A tyrosine on a helix of the target, a bacterial SnoaL-like polyketide cyclase, was the landmark of this site, and the CDR1 loop of the starting nanobody gathered around it. CDR2 lay toward the beginning of the same helix, while CDR3 reached between the helix and the neighbouring loops.

The target sequence was: MTTVRELIGKFETMINTADEALAAELIAEDAIFYAPTQPEPLKGSKGYLAIVYMMRSAFSDVQWHLEDCVAEQDKIAVCWTCTGTHDGNFMGHPATNKSFKVRCMNFYELRNGKFISDIGCPDILGILIQTGMIQP

The starting nanobody was: QVQLVESGGGLVQSGDSLRLSCTASGRSIRAFIMGWYRQAPGKRRELVADISYDDDTNYADSVKGRFTISRDNTKDTVYLQMNSLKPEDTAVYYCNARNNWLLDDYWGKGTQVTVSS

A model of the two together, with the target as the first chain:
Amino acid sequence: MTTVRELIGKFETMINTADEALAAELIAEDAIFYAPTQPEPLKGSKGYLAIVYMMRSAFSDVQWHLEDCVAEQDKIAVCWTCTGTHDGNFMGHPATNKSFKVRCMNFYELRNGKFISDIGCPDILGILIQTGMIQP
Amino acid sequence: QVQLVESGGGLVQSGDSLRLSCTASGRSIRAFIMGWYRQAPGKRRELVADISYDDDTNYADSVKGRFTISRDNTKDTVYLQMNSLKPEDTAVYYCNARNNWLLDDYWGKGTQVTVSS
């Protein structure tokens, strides 16, 4: 698990800093990712970073913190805590300047030590409610 | 929020070239599909070209081979190189930044391009 912890630690650094070189090191060029309302898939390290930049455009201080992970062979399940402040447009809502703290669950697949897919379940509803973008 | 400022428009003759620039402030253009639209008097606004996060491009048929869109993420700037200009290219050209996931759709105020025969 030391190797998995090292890999996820680099991944955590990459998403928290939008590090383009680290993203290219970690993510296969043919990797495929999907964003919730985006009909076209996002590809490779640039595609993954586009998701990070999307989050940063709404939450300029967004951060992910590793809570736990489990791995078997070429699969890694990760529990993140995600925090941020709503200081930009998000899903048609202008900034509320309120903060959130939610859980994000991700299921990653690897090929030859590089990420090739990410099935994520971010708590978007929690973000919307905690920031006051919607009322429950 | 994102502010978009276009520059580089003007009056030129048929066959000339112009390069439009659009500089964004507020947020990185890496989050958006960046595009150029144009609107001639009495016409609907139409897409000229767009460029995605991975530099994949789309062009209107009327400008293919003559116009080139590009981006410089370090300057938060998108460009439109317009070669072999024709009088029918006369329009106000608008910079656009959009992201369907965030429902963000930002427009510049536009820059006039006029091509005389």

Residues were numbered sequentially along each chain, without an antibody numbering scheme. All structures and outcomes were computed, so each ranking reflected a predicted interface and no laboratory measurement. Each mutant was made from, and compared with, the current lead, meaning the best design up to that point.

The first mutant carried R30I in CDR1. The arginine had formed a salt bridge with target E20, and had both packed against and hydrogen-bonded to the landmark tyrosine, target Y53. The mutant ranked lower and was set aside. Isoleucine kept the packing but neither polar interaction, suggesting that hydrophobic contact alone was a poor substitute.

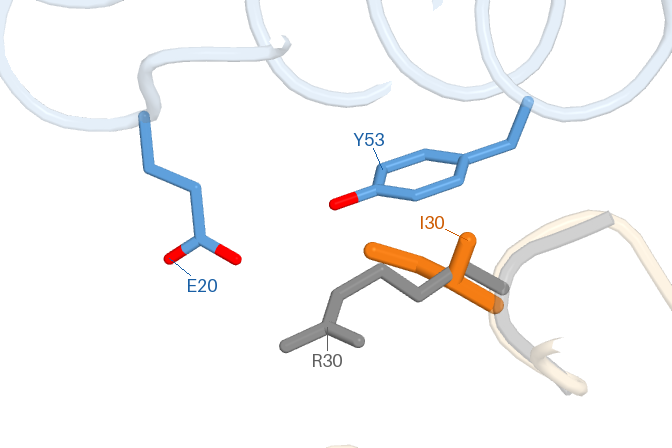
R30I beside target E20 and Y53, with the old side chain in gray, the new one in orange and target residues in blue. Only one of the repeated predictions is pictured each time, with dashes for its possible hydrogen bonds; the text counts only contacts that most of the models share.

W101T replaced a CDR3 tryptophan that lay against target A35, P36, M54 and M55, with its backbone hydrogen-bonded to T37. This mutant ranked higher and became the current lead. Threonine still touched M54, hydrogen-bonded to T37 and the backbone of P36, and paired its own backbone with that of target M91. A small polar residue probably let the loop reach hydrogen-bonding partners that the bulky indole had kept at a distance.

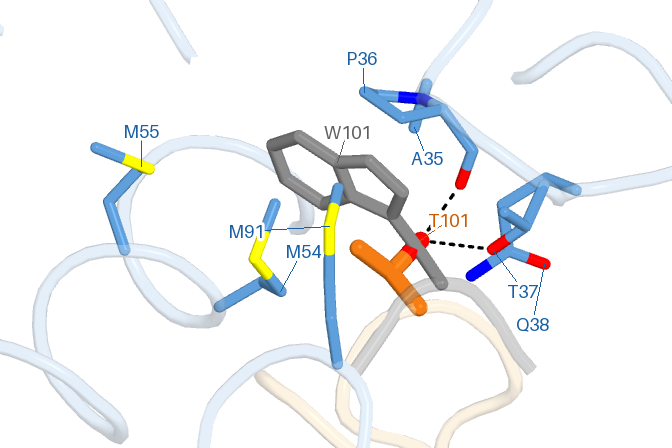
W101T among target A35, P36, T37, M54, M55 and M91.

In CDR2, D54S changed an aspartate that only grazed target K46. The result ranked lower than the current lead. Serine hydrogen-bonded to the backbone of target K43, but binder Y53 lost its own bond there and its packing on K46, bonding to target Q38 instead. The salt bridge between binder R27 and target D87 also disappeared. The new bonds apparently did not repay these disturbances.

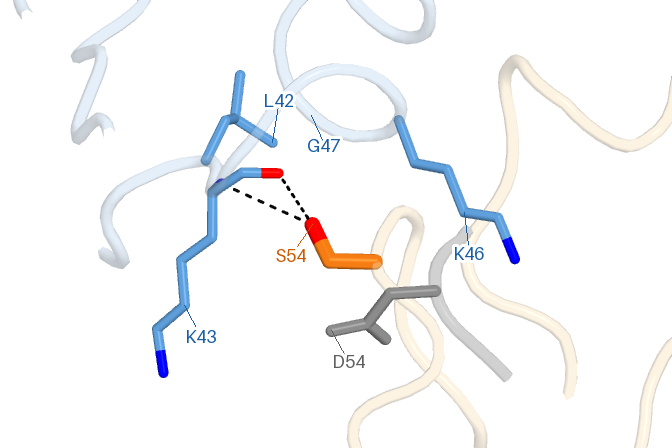
D54S near target L42, K43, K46 and G47.

R30L returned to the arginine that paired with target E20 and rested on target Y53. It ranked far lower. Leucine retained only the tyrosine contact, and in CDR3, binder T101 lost its backbone bond to target M91 while binder L103 left target G92. As with isoleucine, the missing positive charge was the likely cause.

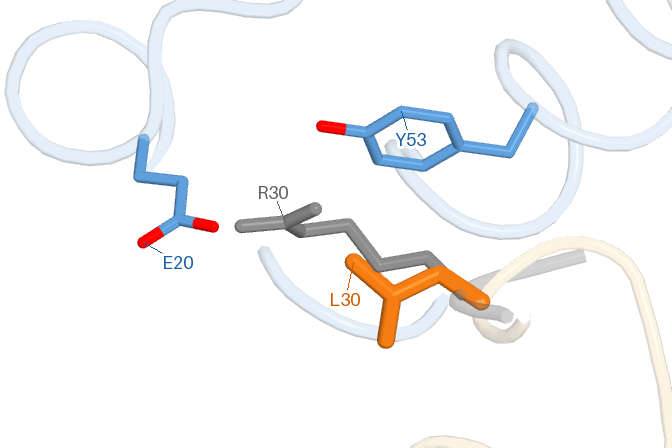
R30L with target E20 and Y53.

Y53F removed the hydroxyl from the binder's own Y53, a CDR2 residue that packed against target L42, K46, G47 and A50 and hydrogen-bonded to the K43 backbone. The mutant ranked lower. Phenylalanine settled against target Q38, L42, A50 and M54, and although binder D56 gained a salt bridge to K43, binder R27 lost its hold on target D87. The hydroxyl seemed to fix the ring in place by tying it to the target backbone.

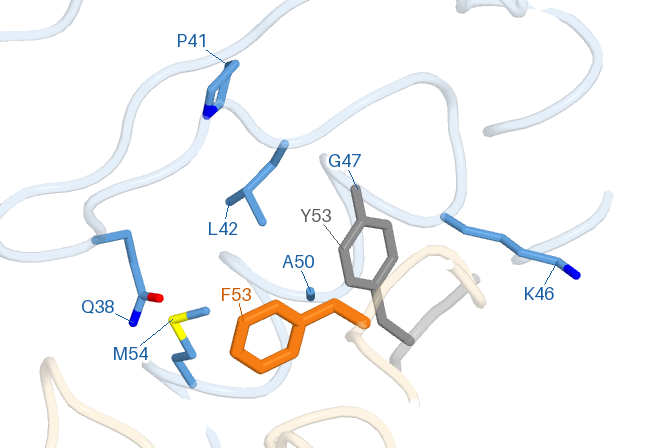
Binder Y53F among target Q38, L42, K46, G47, A50 and M54.

R30N put a neutral amide in place of the arginine that contacted target E20 and Y53. This design ranked far lower. Asparagine packed against the tyrosine and hydrogen-bonded to it, but the salt bridge was gone, along with the contact of binder S28 with that ring and the backbone bond from binder T101 to target M91. Polarity without charge or reach appeared insufficient.

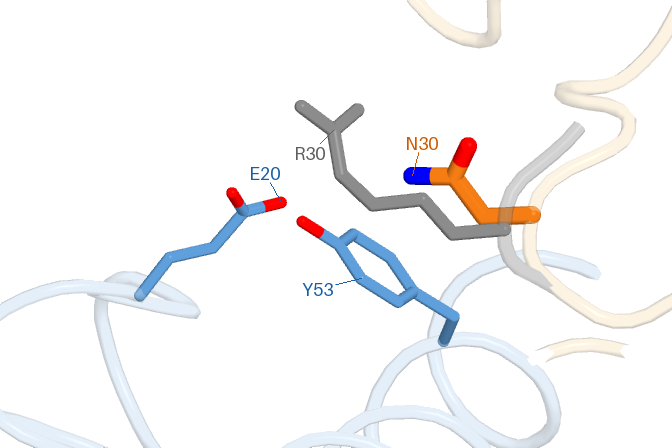
R30N with target E20 and Y53.

N99Q added a methylene group to a CDR3 asparagine that made only glancing contact with target Q38 and M54. It ranked far lower than the current lead. Glutamine packed against M54 and hydrogen-bonded to target S57, yet binder T101 lost hydrogen bonds to target T37 and M91, and binder L103 lost its packing on M91. The longer side chain may have won its contacts by displacing the rest of the loop.

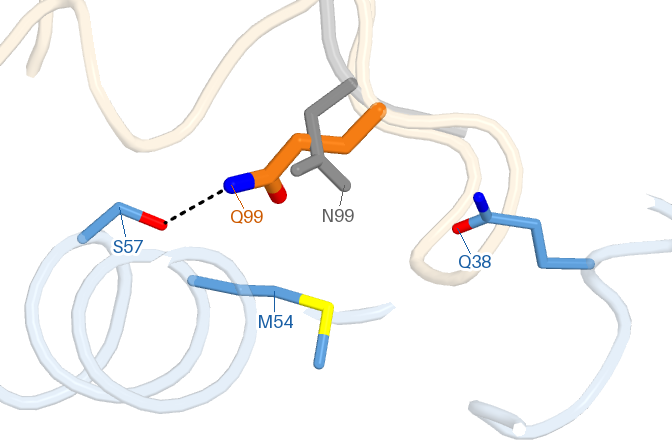
N99Q near target Q38, M54 and S57.

R30E reversed the charge of the residue that bridged to target E20 and lay against target Y53. The mutant ranked far lower. It could not be placed reliably on the target, so no new contacts could be read. Repulsion between the two glutamates was a plausible cause, consistent with the cost of every neutral replacement tried here.

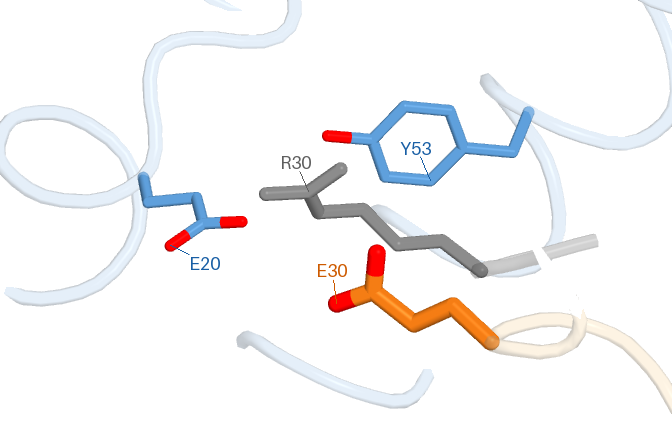
R30E with target E20 and Y53.

L102N altered a CDR3 leucine that touched target M54 and F90, with its backbone bonded to those of M91 and G92. The mutant ranked higher, making W101T/L102N the current lead. Asparagine preserved these contacts and added packing on target N89 and a hydrogen bond to the M54 backbone. An amide of similar size to leucine probably suited a spot where a backbone group was available, enough to offset the loss of contacts from binder T101 to target M91 and from binder D104 to target N89.

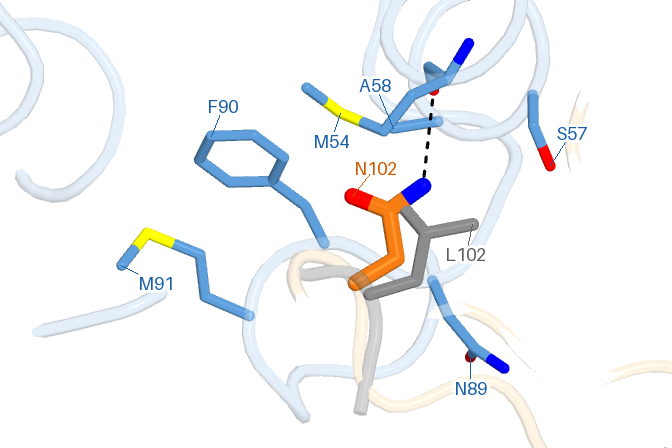
L102N among target M54, S57, A58, N89, F90 and M91.

D54S was then made in this new background, where the binder's aspartate had no consistent contact with the target. It ranked lower. Serine merely brushed target K43 and G47, and binder Y53 again lost its K43 hydrogen bond and K46 packing. The repetition suggested that the aspartate helped indirectly, perhaps by positioning its neighbour near these lysines.

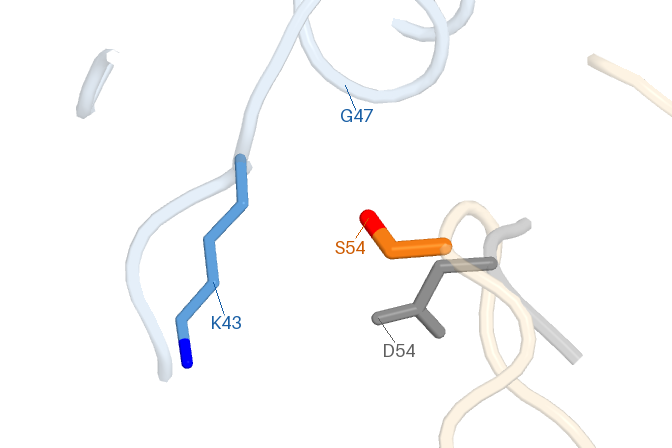
D54S near target K43 and G47.

N100Y introduced an aromatic ring at a CDR3 asparagine that by then had no stable partner on the target. This mutant ranked higher, and N100Y/W101T/L102N became the current lead. Tyrosine packed against target L42 and A50, while binder D104 gained packing on target N89 and hydrogen bonds to the M91 and G92 backbones. Binder N102 gave up its bond to target M54 and its packing on N89 and F90. Covering more nonpolar surface and engaging D104 probably outweighed those losses.

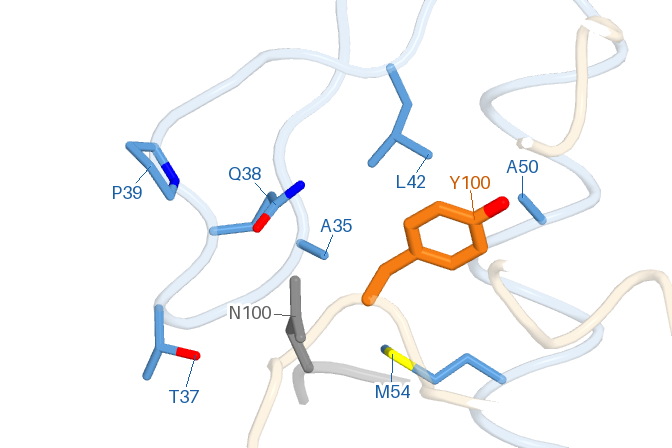
N100Y among target A35, T37, Q38, L42, A50 and M54.

D104L exchanged that aspartate, which lay against target N89 and F90 and bonded to the M91 and G92 backbones, for a hydrophobic residue of similar shape. The design ranked far lower. Leucine kept only the N89 contact, and hydrogen bonds from binder T101 to target T37 and from binder Y106 to target N89 vanished too. A carboxylate can accept hydrogen bonds from backbone amides, which likely explained why leucine could not stand in for it.

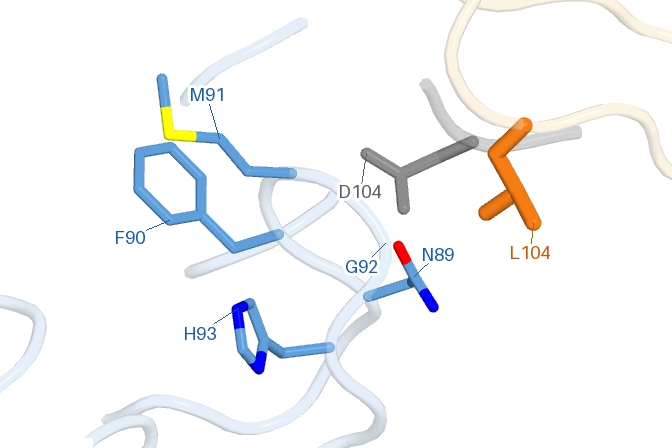
D104L beside target N89, F90, M91, G92 and H93.

Y53L made the binder's CDR2 tyrosine aliphatic, replacing a ring that contacted target L42, K46, G47 and A50 and a hydroxyl that bonded to the K43 backbone. It ranked far lower, and the prediction gave no trustworthy arrangement of the complex. Taken with Y53F, the result suggested that both the ring and its hydroxyl contributed, although there were no contacts to confirm this.

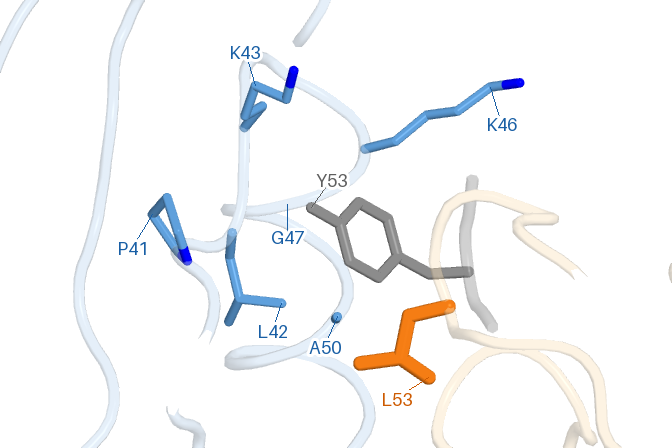
Binder Y53L with target P41, L42, K43, K46, G47 and A50.

Y100A cut the CDR3 tyrosine resting on target L42 and A50 back to a methyl group. The mutant ranked far lower. Alanine only skimmed target T37, and hydrogen bonds from binder R27 and D104 to the backbones of target R56 and M91, respectively, were lost. Since tyrosine outranked both asparagine and alanine, the position seemed to reward a side chain large enough to reach the nonpolar patch.

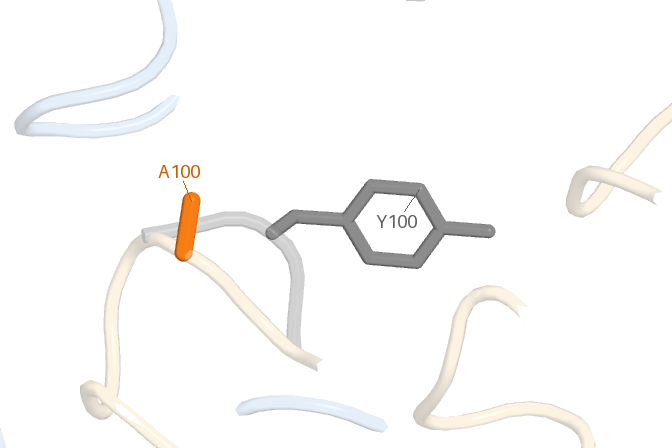
Y100A, with the previous binder superimposed on the mutant's pose.

A31G removed a CDR1 methyl group that sat against target Y53. This substitution ranked far lower as well. Glycine scarcely reached target A50 and Y53, binder S28 left the tyrosine, and binder T101 lost its contacts with target T37 and M54. Extra packing by binder Y100 on target A35, I51 and M54 did not compensate. The lost methyl contact and the greater flexibility of glycine may together have shifted how the nanobody sat.

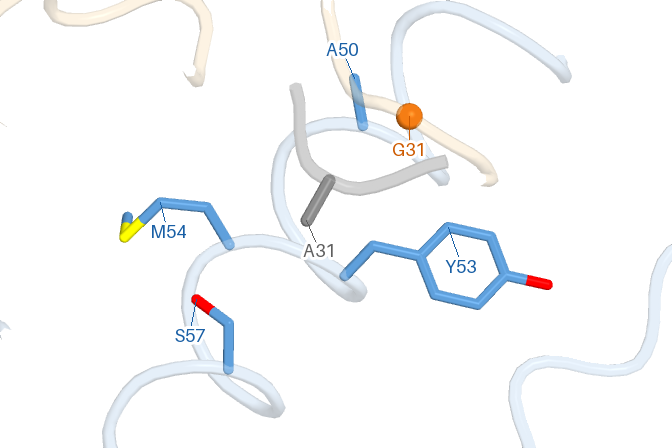
A31G near target A50, Y53, M54 and S57.

The best design overall was therefore N100Y/W101T/L102N, which ranked far higher than the starting nanobody, with an interface predicted at moderate confidence.

Its sequence was: QVQLVESGGGLVQSGDSLRLSCTASGRSIRAFIMGWYRQAPGKRRELVADISYDDDTNYADSVKGRFTISRDNTKDTVYLQMNSLKPEDTAVYYCNARNYTNLDDYWGKGTQVTVSS

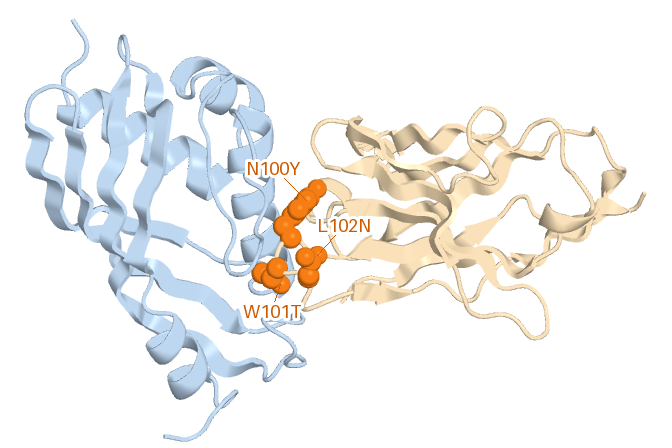
The whole final complex, with the target in pale blue, the binder in pale orange and the side chains of N100Y/W101T/L102N as orange spheres.

Against this target, the predictions favored a binder anchored through all three CDRs. In CDR1, they favored a long, positive side chain at position 30 to pair with target E20, and alanine over glycine at 31 to pack against target Y53. Binder R27 paired with target D87, though it was never varied. In CDR2, they favored tyrosine at 53, with its hydroxyl on the target K43 backbone, and aspartate beside it at 54.

In CDR3, the predictions favored a large aromatic residue at 100 over target L42 and A50, and compact polar residues around it: asparagine at 99 against target M54, threonine at 101 by target T37 and M54, asparagine at 102, whose partner in the final model was target Q38, and aspartate at 104 for the backbones of target M91 and G92. They disfavored removing or reversing the charge at binder position 30, stripping the hydroxyl or ring from 53, placing serine at 54, lengthening 99, truncating 31 or 100, and using tryptophan at 101 or leucine at 102 or 104.